Substitutions in a minibinder against a bacterial DUF4625 protein

The target was a bacterial DUF4625 domain-containing protein. Its site was a stretch of beta strands, mixing polar, charged and hydrophobic side chains, together with the neighboring loops.

Target sequence: MIRVANKAVFSLLALLSLAACSGENEEEKDMEKPVITDAGITANPIDCQVYRRGDVIPFQYVFQDNKALGSYNIEIHNNFDHHTHGTSATDCPLDAKKAPVKAWVYNQDFSIPAGTKTFTGRQDIRIPADIDAGDYHFMIRLTDATGWQELKAMSIKIVE

The binder had 64 residues and laid two helices against this surface.

Starting sequence: QPPPYYDPEFAEQRLRELEELLEHMRRQAQQYGMDPETLRQYENLYRKRQQLRQRMEEAQRQQQ

Backbone model:
């Protein structure tokens, strides 16, 4: 688990409330990142998942935080250039590199009810029928109530 | 260790990625038009880029 120092995450209130001994404020803010997991469900997508253009992605994952969840974001963008997102790597076979012509881009935020510690996120995401087929990243960004974020990056393939 | 989205090097990399995505969508709109759903995705990404720029400026003022 990444422990992250208390940065000035509250531009107004955190600056005024920070003391020389910041231990109390950091304990209250809880530096533990939220968790993205598949506990008790069949997660979708899984890494290397294949879909067709026009399919509906039956997205579902379980989100957990030791204090309170905040929101999640789903982003889908092409990986025709074979880039990576930090240290997360996949062993999925990728098509040859290419330039995007009409690559799909999706980005949507979703709220989680206040005070929730465990939440199953479900979304039906329609893949347009007229976008470039190929390799895509599926990115889940989960943010807890205090602003800490976890990223799950997966490779998916969209075929014709 | 700071959160990944606050790290200055991570933030700069993400900003470049957002700018590239937005530019790609703009070029697509010129060639193929932009339906309402694609426009919504463009607006979401545009908002993310603006928020990231604001956060980076705020962090710079506080750290310097």
């Amino acid at each position: 688990m990444i422990r992250v120092a208390n940065k000035a995450v509250f531009s107004l209130l955190a600056l005024l409330s920070l003391a020389a001994c910041s231990g109390e404020n950091e304990e209250e803010k809880d530096m533990e990142k939220p968790v993205i997991t598949d506990a008790g469900i069949t997660a979708n997508p899984i890494d290397c998942q294949v879909y067709r253009r026009g399919d509906v992605i039956p997205f579902q994952y379980v989100f957990q935080d030791n204090k309170a969840l905040g929101s999640y974001n789903i982003e889908i963008h092409n990986n025709f250039d074979h880039h990576t997102h930090g240290t997360s790597a996949t062993d999925c076979p990728l098509d040859a590199k290419k330039a995007p012509v009409k690559a799909w881009v999706y980005n949507q935020d979703f709220s989680i009810p206040a005070g929730t510690k465990t939440f199953t996120g479900r979304q039906d995401i329609r893949i347009p029928a007229d976008i470039d087929a190929g390799d895509y990243h599926f990115m889940i960004r989960l943010t807890d109530a205090t602003g800490w974020q976890e990223l799950k990056a997966m490779s998916i393939k969209i075929v014709e | 260790q700071p959160p990944p989205y606050y790290d200055p090097e991570f933030a700069e990399q993400r900003l470049r990625e957002l700018e590239e995505l937005l530019e790609h969508m703009r070029r697509q709109a010129q060639q193929y038009g932009m339906d309402p759903e694609t426009l919504r995705q463009y607006e979401n990404l545009y908002r993310k880029r603006q928020q990231l720029r604001q956060r980076m400026e705020e962090a710079q003022r506080q750290q310097q």

All structures and binding effects described here were inferred by computation, and none was observed. Each candidate was built on the current lead, initially the starting design, and compared with it.

The first candidate was Glu17Met/Leu21Phe, in helix 1, where Glu17 grazed the target's His85 and Leu21 rested on its His77. The predicted effect was strongly negative. No reliable binding pose emerged, and neither substitution could be blamed separately.

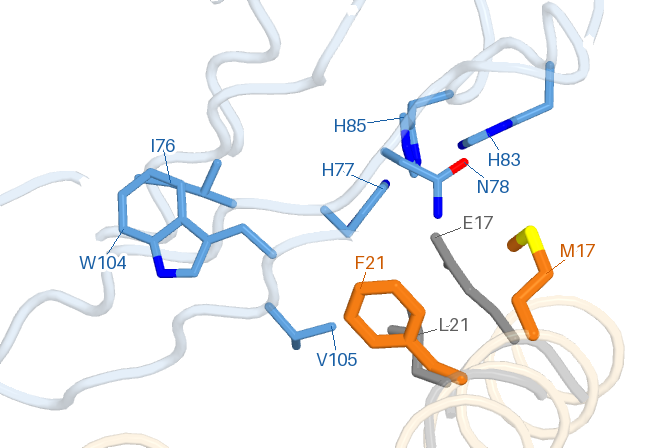
Glu17Met/Leu21Phe is laid onto the earlier pose near target His77, His85 and Val105, with old side chains gray, new ones orange and target residues blue. These views use one predicted model apiece and draw its polar contacts as dashes; the text follows the consensus of the predictions, so the two can differ.

Pro2Lys changed a residue in the binder's opening loop that had no lasting contact with the target. Its predicted effect was neutral, and it was not kept. Lysine found no partner either, although the pose shifted and binder Glu17 gained a hydrogen bond to target His85.

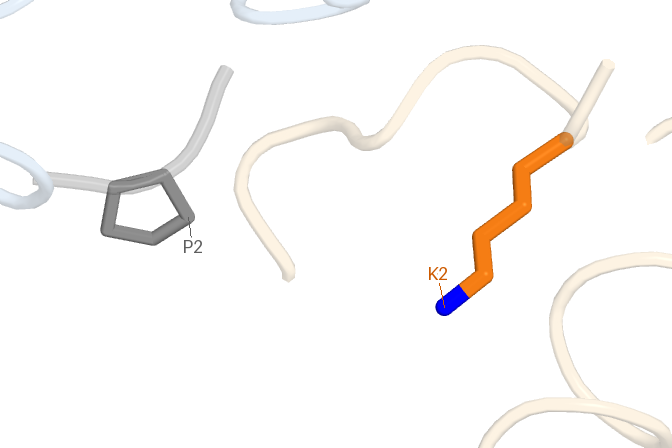
Pro2Lys is shown with the old binder laid onto the new pose and no target residue close enough to draw.

In helix 2, Gln41His replaced a glutamine that lay against target Val105 and Tyr106 and hydrogen-bonded to the backbone of Asn107. The prediction was negative, and the binder could not be placed with confidence. A shorter, stiffer histidine may have been unable to reproduce that bond.

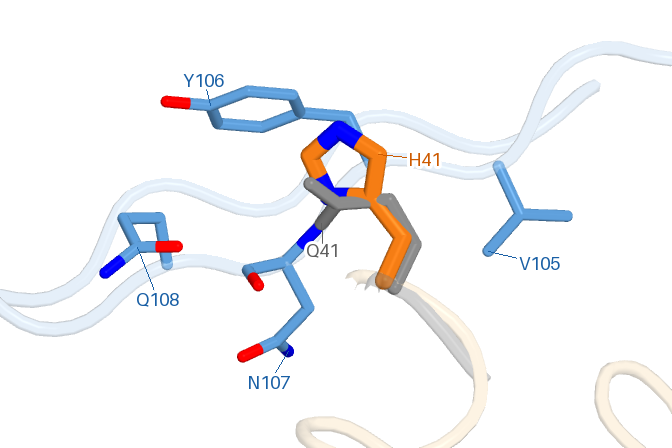
Gln41His is overlaid on the earlier pose beside target Val105, Tyr106 and Asn107.

Tyr32His/Lys48His altered both helices: Tyr32 leaned on target Lys102, and Lys48 formed a salt bridge with target Asp109. The predicted effect was strongly positive, and this became the current lead. In a shifted pose, His32 still met Lys102, while His48 hydrogen-bonded to target Asn73 and Asp109. Linking two polar partners may have helped, but the credit belonged to the pair.

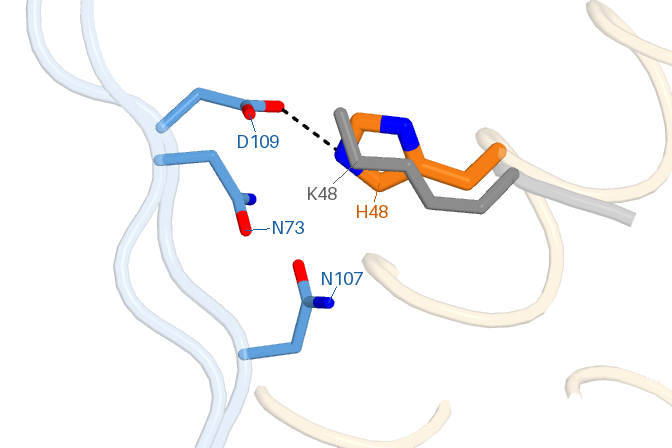
Lys48His is shown with target Asn73, Asn107 and Asp109.

Next came Pro3Gln/Arg14Asp. The loop proline brushed target Thr146, Gly147 and Trp148, while Arg14, in helix 1, made a salt bridge with target Glu75 close to the like-charged Arg141. The pair had a strongly negative predicted effect and gave no dependable pose. Aspartate might have been repelled by Glu75, though it was never tested alone.

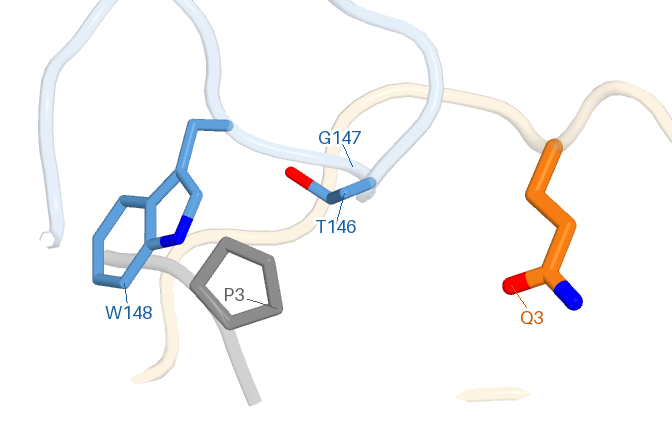
Pro3Gln is overlaid on the earlier pose beside target Thr146, Gly147 and Trp148.

Arg14Tyr alone exchanged the same arginine, the partner of target Glu75, for a neutral aromatic ring. The prediction was strongly negative, with no convincing placement. In this background, the salt bridge apparently mattered more than any relief from repulsion by target Arg141.

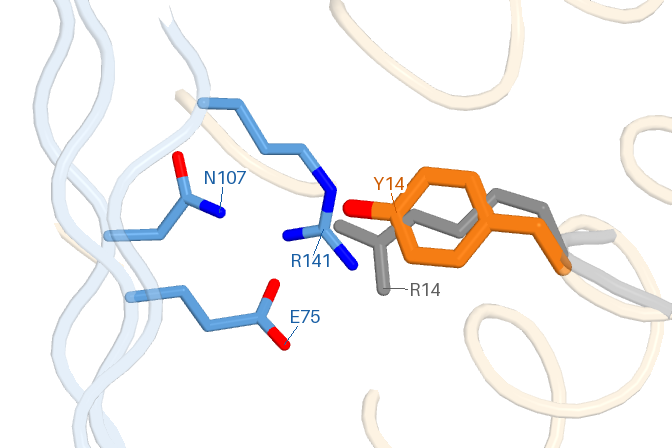
Arg14Tyr is overlaid on the earlier pose among target Glu75, Asn107 and Arg141.

Arg14Tyr/Asn44Gln combined that substitution with one in helix 2, where Asn44 touched target Asn107 and hydrogen-bonded to its backbone and to Gln108. Again the predicted effect was strongly negative and the pose unresolved. Since tyrosine alone had done likewise, little could be learned about the longer amide.

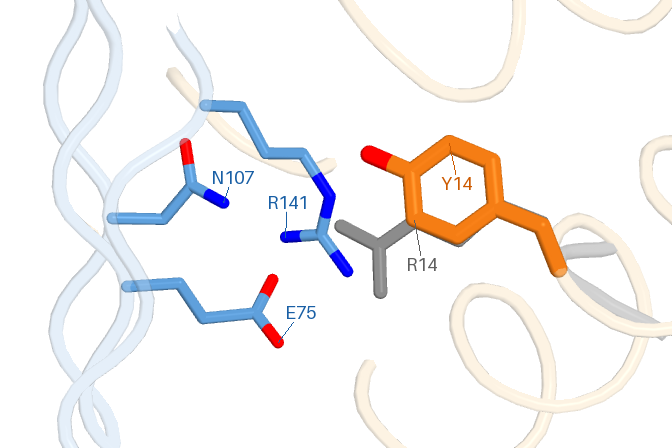
Arg14Tyr, from the double substitution, is laid onto the earlier pose near target Glu75, Asn107 and Arg141.

His32Asn/Asn44Leu replaced the histidine resting on target Lys102 and the asparagine bonded to target Asn107 and Gln108. A large negative effect was predicted, without a trustworthy pose. Leucine's side chain cannot form hydrogen bonds, a plausible cost, although losing His32 may also have contributed.

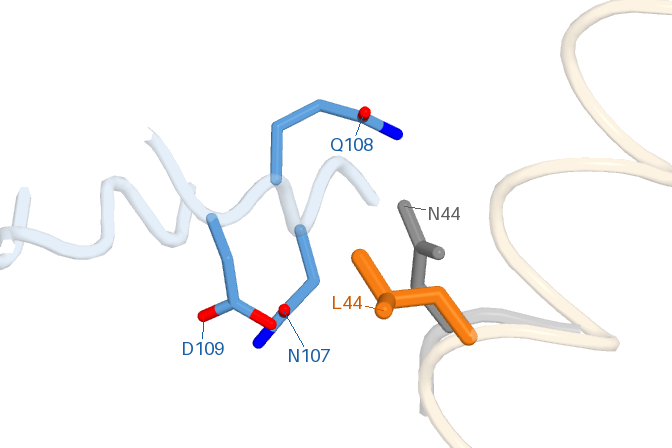
Asn44Leu is overlaid on the earlier pose beside target Asn107, Gln108 and Asp109.

Glu17Arg/Gln28Ile lay within helix 1. Glu17 sat near the like-charged target Glu75, while Gln28 contacted target Lys102 and hydrogen-bonded to the backbone of Ala103. The prediction came out strongly negative, leaving the placement uncertain. Arginine may have been repelled by target Arg141, and isoleucine had no amide to offer the backbone.

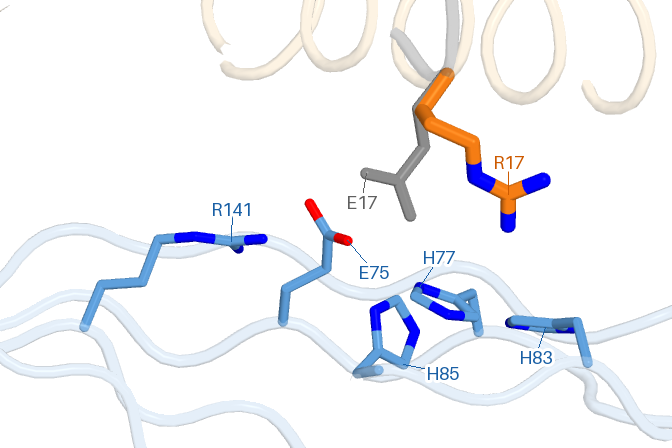
Glu17Arg is overlaid on the earlier pose near target Glu75, His85 and Arg141.

Arg14Tyr/His48Lys changed the arginine paired with target Glu75 and the histidine bonded to target Asn73 and Asp109. The predicted effect was positive, making this the current lead. Tyr14 settled against target Arg141, and Lys48 lay along Asn107 and restored the salt bridge to Asp109. As the pose moved, binder Phe10 gained target Gln149 and Leu151, and binder Glu17 left Glu75 for His85, while the binder's His24 and Asn44 lost Pro100 and Gln108, respectively. This candidate differed from Arg14Tyr alone only at position 48, so tyrosine's value depended on that residue. Perhaps the binder needed at least one of the two salt bridges.

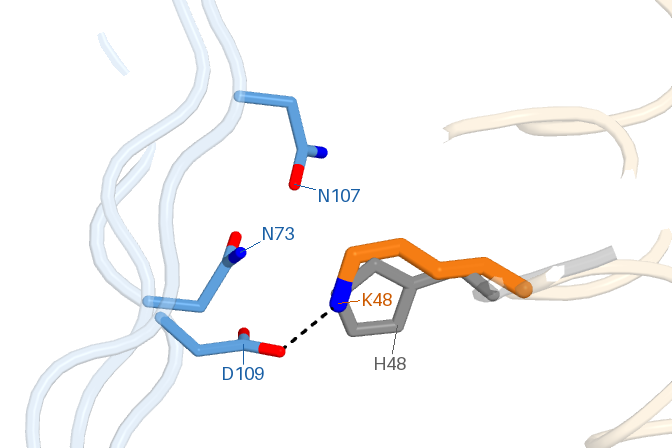
His48Lys is shown with target Asn73, Asn107 and Asp109.

His24Met replaced a helix 1 residue that only skimmed target Asp81. With a positive predicted effect, it became the current lead. Methionine made glancing contact with target Asn78, Asp81 and His83. Its flexibility may have suited this edge, but such light contacts did not explain the gain.

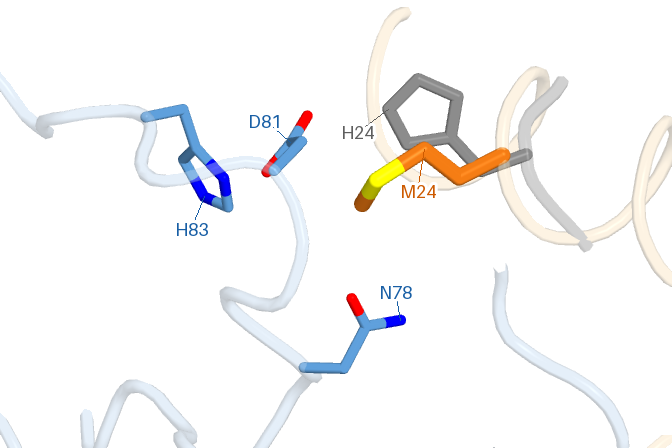
His24Met is shown near target Asn78, Asp81 and His83.

Gln28Ile/Gln41Leu exchanged two glutamines for hydrophobic residues. Gln28 lay along target Pro100, Val101 and Lys102, Gln41 along target Val105 and Tyr106, and they hydrogen-bonded to the backbones of Ala103 and Asn107, respectively. The predicted effect was negative. After a shift, Ile28 retained only Pro100 and Leu41 only Val105. A new hydrogen bond from binder Lys48 to Asn107 seemingly could not offset the losses.

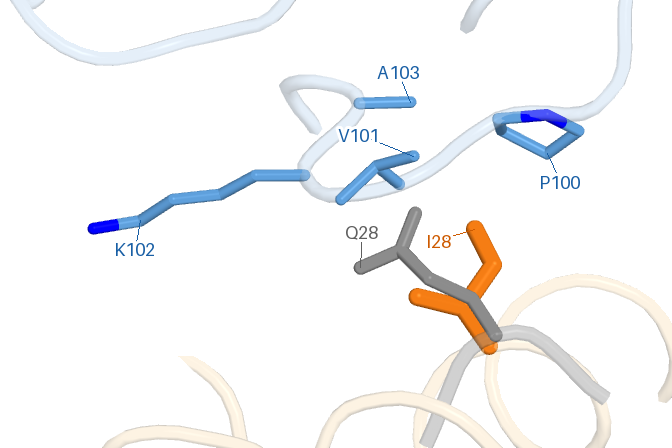
Gln28Ile is shown beside target Pro100, Val101, Lys102 and Ala103.

Leu21Gln put an amide where leucine nestled against target Glu75, His77 and Val105. Here the prediction was strongly negative. Glutamine kept His77 and hydrogen-bonded to Glu75, but lost Val105, and the altered pose brought binder Glu17 near the like charge of Glu75. Hydrophobic packing was probably worth more here than an added hydrogen bond.

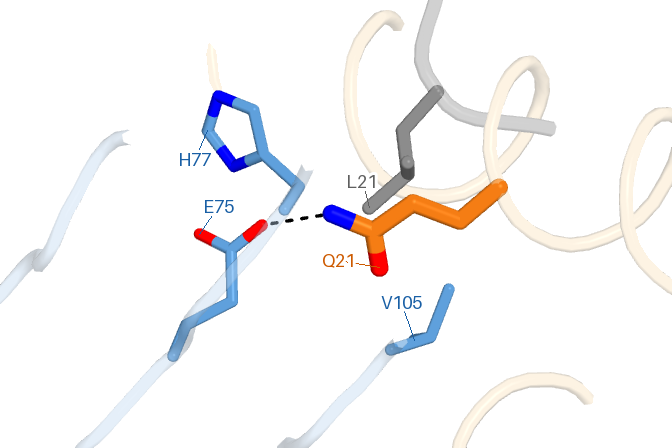
Leu21Gln is shown with target Glu75, His77 and Val105.

Met25Ile/His32Tyr changed the helix 1 residues touching target Val105 and Val101, respectively. Their combined predicted effect was strongly negative. Both contacts survived, but the binder moved: its Asp7, Gln28 and Asp35 lost target Trp148, Val101 and Lys102, in that order. Isoleucine's branching or tyrosine's bulk may have changed how the helix sat.

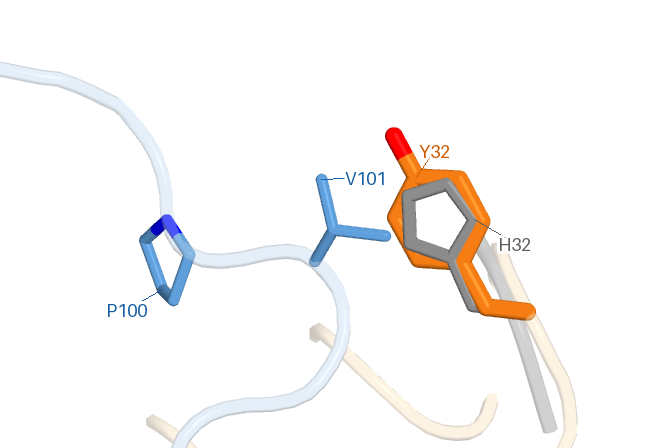
His32Tyr is shown beside target Pro100 and Val101.

Tyr14Trp/Asn44Asp involved the ring lying on target Arg141 and the amide bonded to the backbone of target Asn107. A negative effect was predicted. Tryptophan kept Arg141 and added Asn73, but Asp44 made no stable contact, and binder Gln41 also lost its bond to Asn107. Those losses may have outweighed a new salt bridge between binder Asp35 and target Lys102.

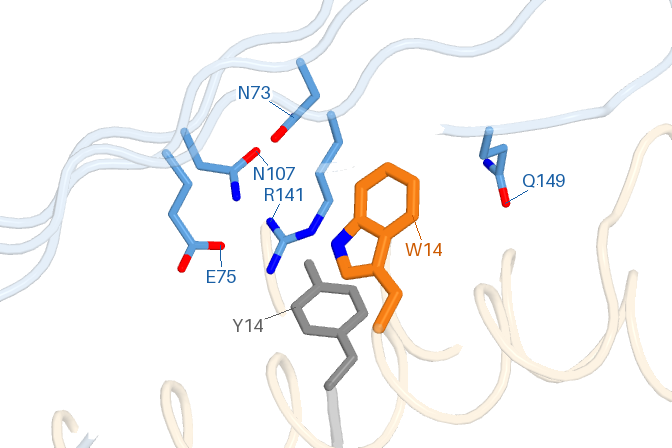
Tyr14Trp is shown with target Asn73, Glu75 and Arg141.

In Glu17Ala/Gln28Met, the original glutamate hydrogen-bonded to target His85 and formed a salt bridge with Arg141, while the glutamine held the target loop from Pro100 to Ala103. The predicted effect was strongly negative, and no credible pose was found. Neither new side chain could supply those polar bonds, which was the likely reason.

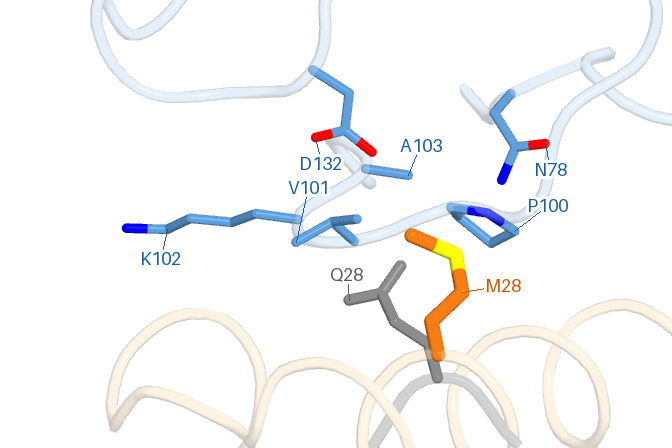
Gln28Met is overlaid on the earlier pose near target Pro100, Val101, Lys102 and Ala103.

Glu17His/Met24Ile replaced the same partner of target His85 and Arg141, along with the methionine skirting target Asn78, Asp81 and His83. The prediction was negative. His17 instead touched and hydrogen-bonded to target Glu75, and Ile24 brushed only Asn78. The new bond may have been a poor trade for the salt bridge, though the two substitutions were not separated.

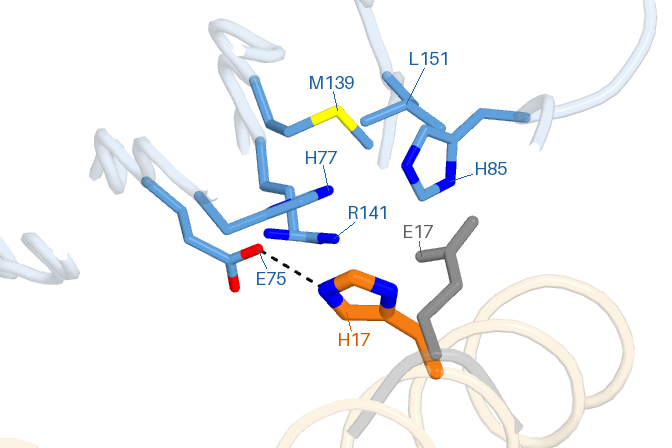
Glu17His is shown among target Glu75, His77, His85 and Arg141.

Leu15Ser changed a helix 1 residue with no persistent target contact. Its predicted effect was strongly negative. Serine made no steady contact either, yet the pose shifted, parting binder Gln28 from target Val101 and binder Asp35 from target Lys102. Direct contacts offered no explanation, but leucine favors helices and may have supported the binder's fold.

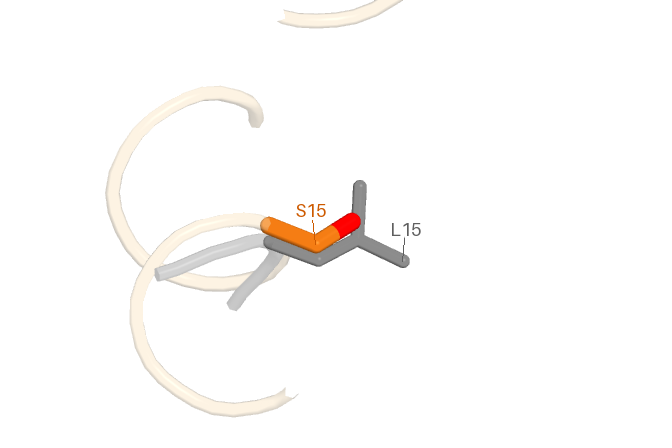
Leu15Ser is shown with no target residue near enough to draw.

The best design overall was the lead produced by His24Met. It carried Arg14Tyr/His24Met/Tyr32His, with position 48 back at lysine. Relative to the start, the predicted effect was strongly positive, and the interface was modelled with confidence.

Final sequence: QPPPYYDPEFAEQYLRELEELLEMMRRQAQQHGMDPETLRQYENLYRKRQQLRQRMEEAQRQQQ

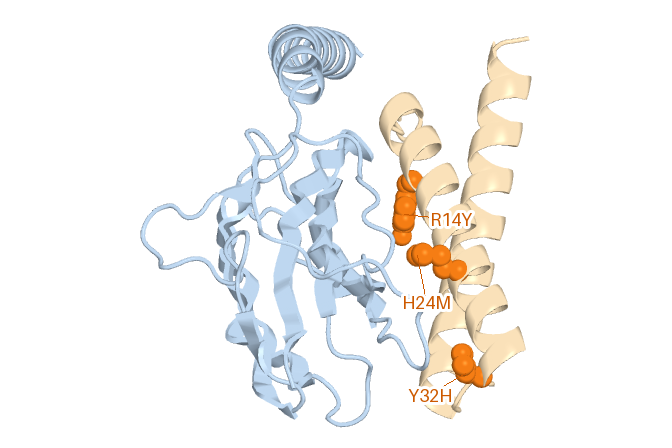
The final complex is shown with the target pale blue, the binder pale orange and the side chains of Arg14Tyr/His24Met/Tyr32His as orange spheres.

Against this target, the predictions favored hydrophobic packing flanked by well-placed polar groups. In helix 1, that meant Leu21 and Met25 on target Val105, Phe10 against target Gln149 and Leu151, and aromatic Tyr14 and acidic Glu17 around target Arg141. Tyrosine was favored only alongside binder Lys48, which paired with target Asp109. The binder amides Gln28, Gln41 and Asn44 bonded to the target backbone at Ala103 and Asn107. Methionine at binder position 24 and leucine at 15 were preferred despite little or no contact, as was histidine at 32, though that was never isolated. The predictions disfavored glutamine at 21, serine at 15, and every candidate that replaced Glu17 or a backbone-binding amide, although most of those carried a second substitution.